The surface this nanobody covers on its target, a bacterial DUF4926 domain-containing protein, is made mostly of β-strands. It mixes small nonpolar side chains with histidines, glutamates and a threonine, offering both patches to rest against and polar groups to pair with. All structures and binding outcomes described here are computed, and none comes from an experiment.

The target sequence is: MSIKEHDCVVLTADLPKEGLKAGDVGTVVHIHGGGVAYEIEFMTFAGKTIAVATVEASDVRPVGERDVSHVRELASAFAGSRCSF

The starting nanobody is: QVKLQESGGGLVQPGGSLRLSCASSVPVDIFRLTGWYRQAPGKQRELVAGIFSSGGAAYADSVKGRFTISRDDAKNTVFLQMNSLTTEDTAVYYCNAFTYRDGRSYDYWGQGTQVTVSS

Backbone model:
Amino acid sequence: MSIKEHDCVVLTADLPKEGLKAGDVGTVVHIHGGGVAYEIEFMTFAGKTIAVATVEASDVRPVGERDVSHVRELASAFAGSRCSF
Amino acid sequence: QVKLQESGGGLVQPGGSLRLSCASSVPVDIFRLTGWYRQAPGKQRELVAGIFSSGGAAYADSVKGRFTISRDDAKNTVFLQMNSLTTEDTAVYYCNAFTYRDGRSYDYWGQGTQVTVSS
Repeated sequence: MSIKEHDCVVLTADLPKEGLKAGDVGTVVHIHGGGVAYEIEFMTFAGKTIAVATVEASDVRPVGERDVSHVRELASAFAGSRCSF
Repeated sequence: QVKLQESGGGLVQPGGSLRLSCASSVPVDIFRLTGWYRQAPGKQRELVAGIFSSGGAAYADSVKGRFTISRDDAKNTVFLQMNSLTTEDTAVYYCNAFTYRDGRSYDYWGQGTQVTVSS
């Protein structure tokens, strides 16, 4: 299954340094080495960017047809861009 | 202005080793990914190895177990140790540094260093 620039993807592992957890959804903004790793933008629903993280291919998956939206509140507030669903 | 300078390329026999160096004019820990691409004649440039700002590394399948990337932040230098070289590794090797800022990708490239694996 091919992940493309601008796709929404789901973390399959925690990224503790960025305050992100498995299940968090982000948008691919750059692809490294044809899919070895990705730059992924994560943001709140208010449009605040939490982080742009470099994530290995094994730590993300495409958003699936059976995925349902879920809300996770951050421990602290930050500003940024938004993900389109 | 970011400048990247490769060194360590050359001619080596199959089974041999080389160590490439990439010196950066700025601290390398500011980049999201720093590493090495290569381009063989008639082929597309491909990622060989990259080291993340976090210190983790990623490798192309073709070089796993043979190549090791490392970073010396005090010297602003990234290294590629290349062992068990084959003729398939013959290419120009380019140092690359990547950053992402304000919705834009920025790549910085060295001029390249030739690696030739030949009997």

Residues are numbered sequentially along each chain, not by an antibody scheme. In the binder's CDR1, R32 lies against target E39 and V52, forming a salt bridge with the first and a hydrogen bond to the backbone of the second, while L33 meets target H32. Framework residue L47 covers target G33 and V36, and F52 in CDR2 spans target A37, T54 and E56. In CDR3, F98 sits against target H30, H32 and E39, Y100 rests on target V29 and V52, and S105 hydrogen-bonds to target H30. Every change below is made to the binder, on the running best, which at first is this starting nanobody.

The first design, R32K/Y100I, is predicted to bind worse. It cannot be placed reliably on the target, so any explanation rests on the old contacts. Lysine keeps the charge that pairs with target E39 but lacks arginine's broad hydrogen-bonding group, and isoleucine has less reach than tyrosine toward target V29 and V52. Either change could be responsible.

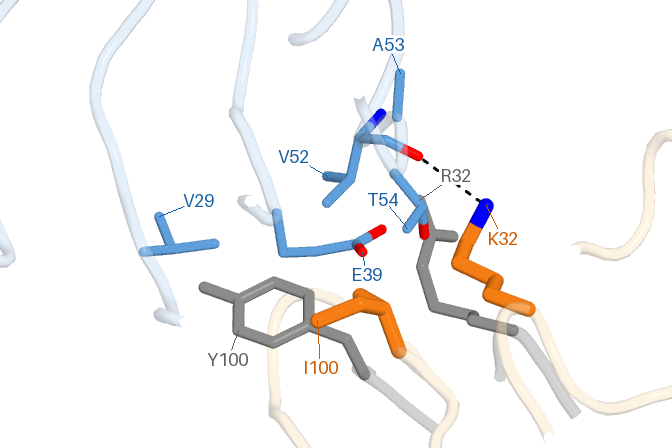
R32K/Y100I is shown with old side chains in gray, new ones in orange, and target V29, E39, V52, A53 and T54 in blue. Each close-up shows one of several predicted models, with close polar atoms joined by dashes; only those that persist from model to model count as bonds in the text.

With L33Q/Y100W, predicted affinity decreases. The binding geometry is again uncertain. Glutamine brings a polar amide to where leucine touched target H32, and tryptophan may be too bulky for tyrosine's place on target V29 and V52, but the effects cannot be separated.

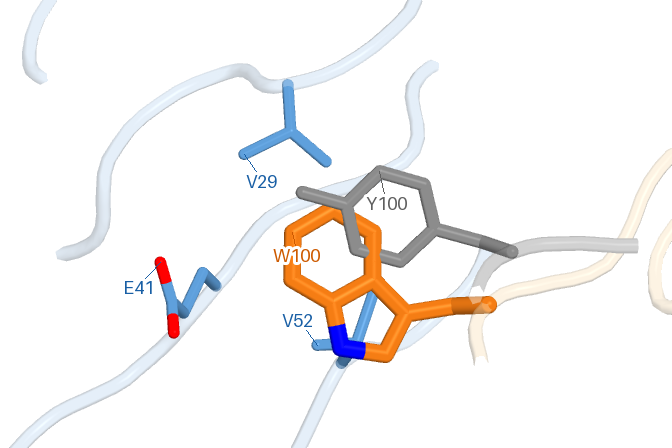
Y100W appears beside target V29, E41 and V52.

Y100Q alone ranks lower than the running best. Although no dependable complex emerges, this design does isolate position 100. A plausible reading is that glutamine, smaller and more polar than tyrosine, covers the target's V29 and V52 poorly.

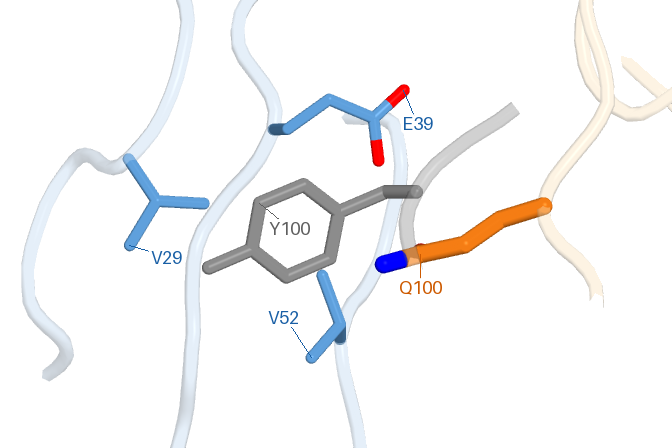
Y100Q is drawn with target V29, E39 and V52.

L33H/S54Q comes out about level in the prediction and is not kept. Histidine preserves the contact with target H32, while binder position 54 goes from grazing target K17 to grazing T54. Binder Y37 gains contact and a hydrogen bond with target G33, binder F52 exchanges target E56 for H32, and binder S105 loses its bond to target H30. These gains and losses may cancel.

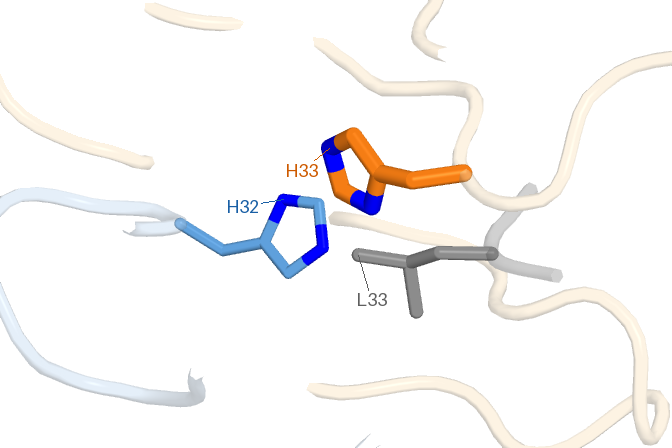
L33H is shown next to target H32.

The design R32K/F52T comes out behind in the prediction. Its position on the target is unresolved. Threonine is probably too small to span target A37, T54 and E56 as phenylalanine did. Lysine at 32 has now appeared in two lower-ranked designs, but never alone, so its own cost is unknown.

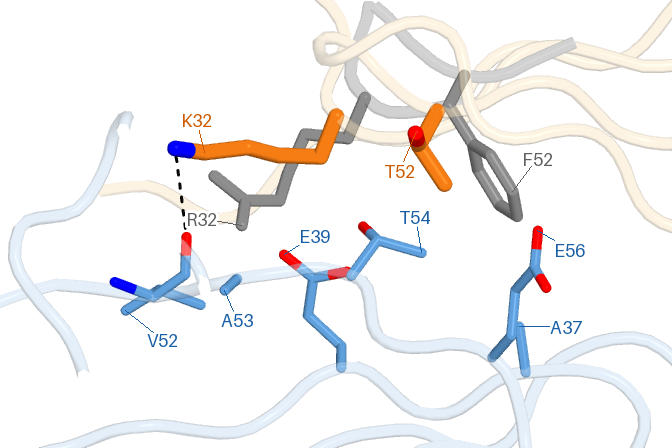
R32K/F52T appears among target A37, E39, V52, T54 and E56.

Y100R leaves predicted affinity essentially unchanged, and the start remains the running best. Arginine only brushes target V29 and V52, and the hydrogen bond from binder S105 to target H30 disappears. The contacts do not explain why this is tolerated when glutamine is not, though a positive charge near an acidic surface may compensate.

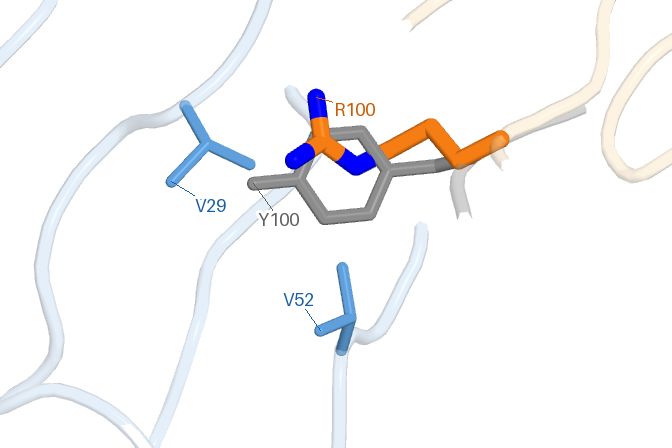
Y100R is drawn beside target V29 and V52.

S54Q/F98Q is predicted to bind worse. No trustworthy arrangement is found for it. Binder S54 was peripheral, and S54Q has already appeared in a level design, so suspicion falls on removing the ring that lay against target H30, H32 and E39.

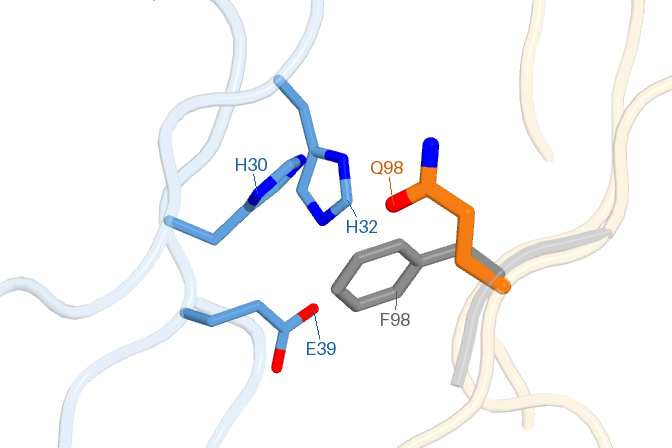
F98Q, laid onto the earlier design's pose, is shown with target H30, H32 and E39.

F98N by itself also ranks lower. The new contacts cannot be assigned with confidence, but here the loss belongs to position 98. Histidine rings make good packing partners for an aromatic side chain, and a short amide probably cannot cover target H30 and H32 together.

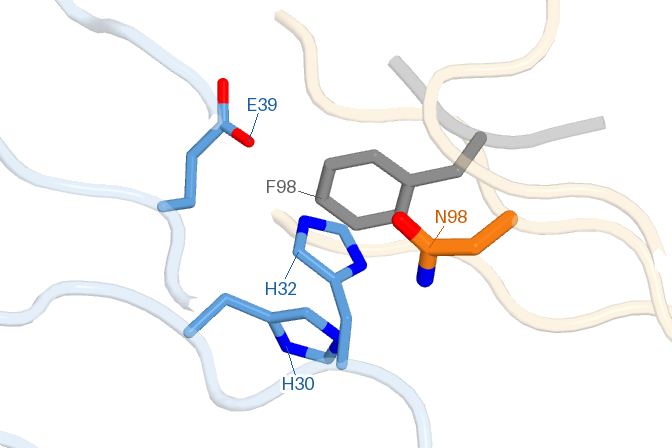
F98N appears with target H30, H32 and E39.

With L33M, predicted affinity increases, and this design becomes the running best. Methionine touches target H32 as leucine did, but its unbranched, flexible chain may let the surfaces settle differently. Binder R32 gains a hydrogen bond to target T54, and binder Y37 meets target G33 and bonds to its backbone. Meanwhile, binder F52 leaves target A37 and E56, and binder S105 loses its bond to target H30. The Y37 contacts also arose in the level L33H/S54Q design, so they are unlikely to be the whole explanation.

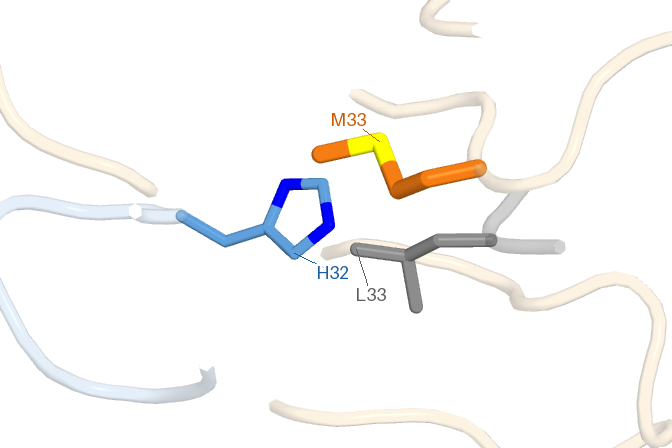
L33M is shown beside target H32.

F98Y/Y100N, made on this new background, falls far behind in the prediction. It has no well-defined placement. In the running best, binder Y100 both covers target V29 and V52 and hydrogen-bonds to target E41, and asparagine is probably too short to do both. F98Y keeps its ring, and its share of the loss cannot be judged from this pair.

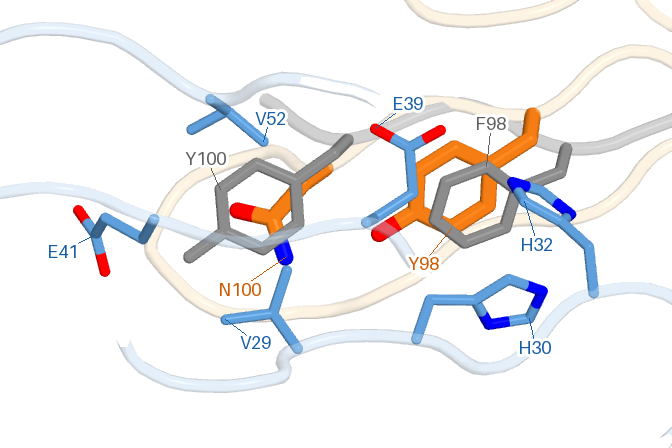
F98Y/Y100N is drawn with target V29, H30, H32, E39, E41 and V52.

For Y100F/D107N, predicted affinity decreases. The modelled complex is unreliable, but phenylalanine necessarily lacks the hydroxyl with which tyrosine can bond to target E41. Binder D107 only skims target H30, although removing its charge could matter too.

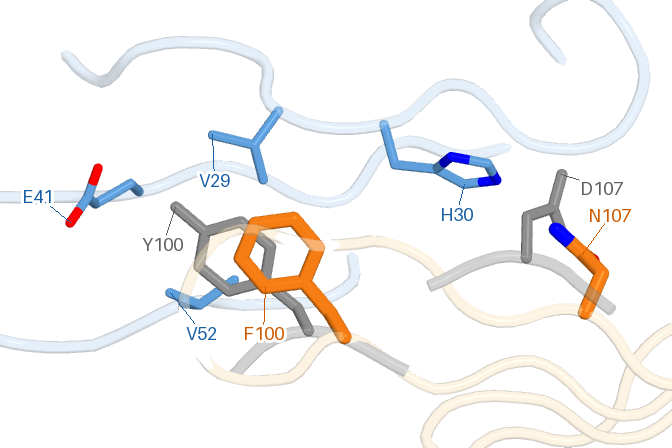
Y100F/D107N appears near target V29, H30, E41 and V52.

A58G/F98L ranks far lower. No clear binding mode is obtained. Leucine is nonpolar but offers no flat face to target H30 and H32, while glycine removes a marginal contact with target V36 and may loosen the binder's backbone. Both could contribute.

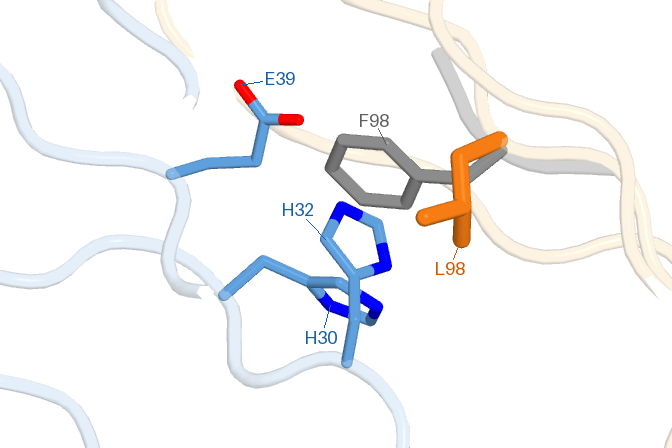
F98L, laid onto the earlier design's pose, is shown with target H30, H32 and E39.

S54N/F98Y comes out ahead in the prediction, and both changes join L33M in the running best. Tyrosine keeps the ring against target H30, H32 and E39 and adds a hydroxyl that may suit these polar neighbours. Binder N54 lightly touches target T54, where serine had no consistent partner, and binder D107 now settles against target H30. Neither change can claim the gain alone, but the result suggests that Y100N was the main liability in F98Y/Y100N.

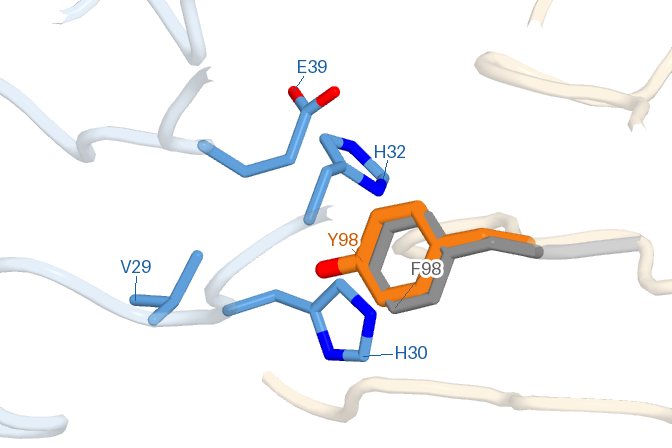
F98Y is drawn among target V29, H30, H32 and E39.

Y98V is predicted to bind worse. Valine still reaches target H32 but gives up H30 and E39. Elsewhere, binder F52 picks up target V36, A37 and E56, while binder R32 loses its packing against target V52 and binder Y37 parts from target G33. A large ring at 98 appears to help position the wider interface.

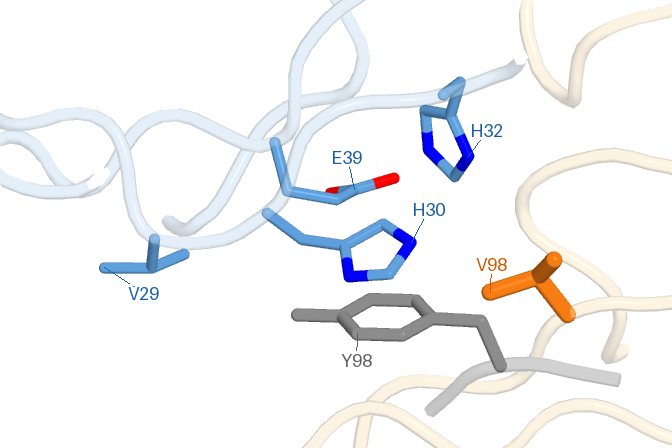
Y98V appears with target V29, H30, H32 and E39.

With R32L/S105I, predicted affinity decreases sharply. Where this design would sit is unclear. Leucine's side chain cannot reproduce arginine's salt bridge to target E39 or its hydrogen bonds to target V52 and T54. Isoleucine likewise lacks the hydroxyl through which binder S105, in the running best, bonds to the backbone of target V29. Polar groups left without partners are a likely cost.

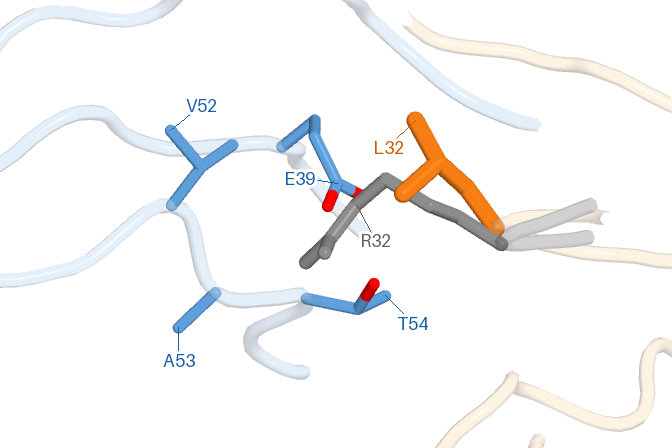
R32L is shown beside target E39, V52, A53 and T54.

R32N/F52L ranks higher and becomes the running best. Asparagine gives up the salt bridge yet hydrogen-bonds to target E39 and the backbone of V52, while its own backbone bonds to target T54. This suggests that hydrogen bonding matters more than charge at position 32. Leucine at binder position 52 lies against target T54 and E56, where phenylalanine lay against H32 and T54.

The neighbours adjust as well. Binder M33, L47 and S53 gain contact with target T54, H32 and A53, respectively, although binder Y37 leaves target G33 and binder Y100 loses its bond to target E41. The smaller side chains may together allow a closer fit, but neither is tested alone.

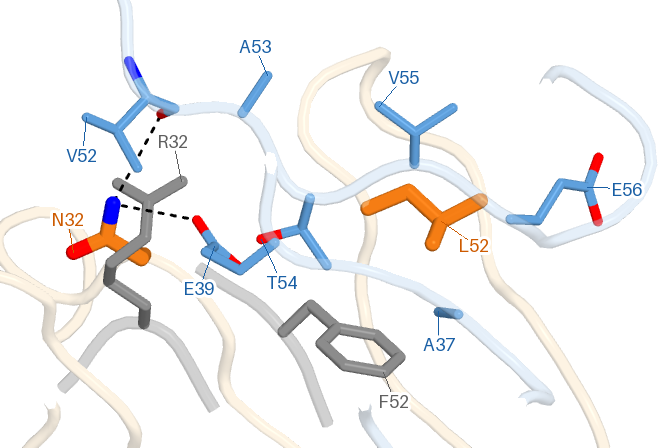
R32N/F52L is drawn with target E39, V52, A53, T54 and E56.

L52M is predicted to bind much worse. Methionine touches the same target residues, T54 and E56, and binder N54 gains a backbone hydrogen bond to target K17. However, the contacts just acquired by binder M33, L47 and S53 all vanish. The longer chain seems to disturb the surrounding fit, showing how a conservative change can act beyond its own partners.

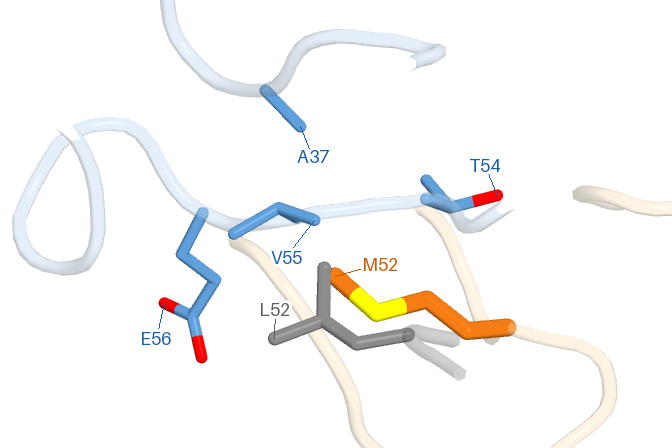
L52M appears next to target A37, T54, V55 and E56.

S53R/Y98F comes out far behind in the prediction. Binder S53 nestled against target A53 and T54, bonding to the T54 backbone through both its hydroxyl and its own backbone. Arginine finds no lasting contact, and binder M33 also loses target T54, though binder L52 gains V55. Since phenylalanine at 98 retains target H30, H32 and E39, the change at 53 is the likelier cause.

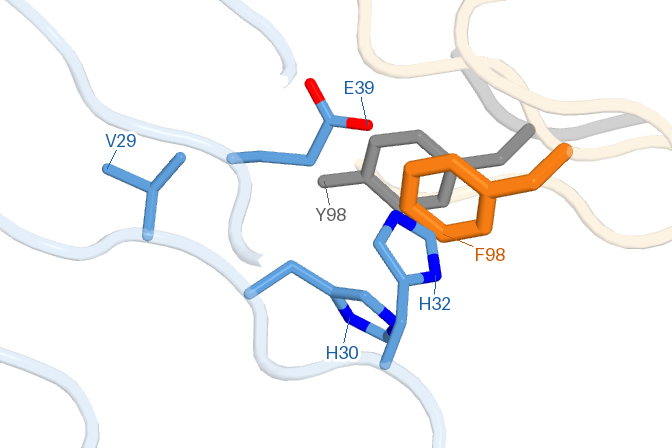
Y98F is shown with target V29, H30, H32 and E39.

S53N/N54D ranks much lower than the running best. Asparagine at 53 loses serine's hydrogen bonds and only skims target K17, E18, V52 and T54. Binder position 54 trades faint contacts with target L15 and D59 for an equally faint one with K17. Lost backbone pairing is a plausible cause, and adding a negative charge near target E18 and D59 may compound it.

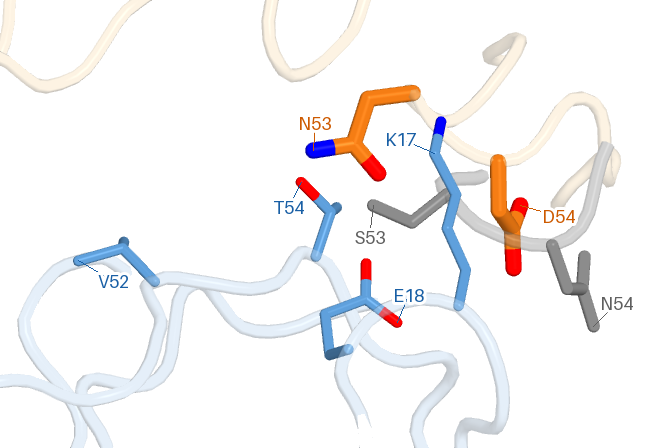
S53N/N54D, with the old binder laid onto the new pose, is drawn beside target K17, E18, V52 and T54.

The best design overall is therefore R32N/L33M/F52L/S54N/F98Y. It is predicted to bind far better than the start, and its interface is modelled with confidence.

Its sequence is: QVKLQESGGGLVQPGGSLRLSCASSVPVDIFNMTGWYRQAPGKQRELVAGILSNGGAAYADSVKGRFTISRDDAKNTVFLQMNSLTTEDTAVYYCNAYTYRDGRSYDYWGQGTQVTVSS

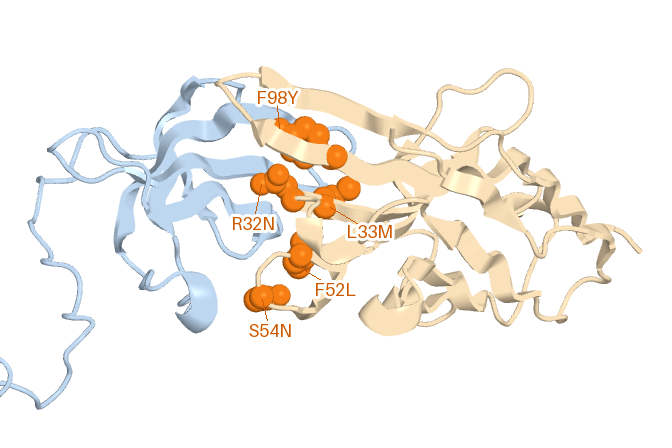
The whole final complex shows the target in pale blue and the binder in pale orange, with side chains that differ from the start as orange spheres.

The predictions favor a binder that fits closely along the target strand from V52 to E56 while covering the target's H30 and H32. Along the strand, binder position 32 calls for a side chain that can hydrogen-bond to target E39 and the V52 backbone, and asparagine there, paired with leucine at binder position 52, does best among the combinations tried. A small serine at binder position 53 supplies the pairing with the backbone of target T54.

Over the histidines, the predictions favor an aromatic ring at binder position 98 and a flexible methionine at 33, supported by framework L47. Tyrosine at 100 covers target V29 and V52, although arginine ranks about equally in the starting background. Binder position 54 stays at the margin, with no isolated evidence for its role.

The changes to avoid on these predictions are nonaromatic residues at 98, methionine in place of leucine at 52, and glutamine at 100. Evidence from paired changes also argues, less firmly, against asparagine at 100, leucine or lysine at 32, and enlarging the serine at 53.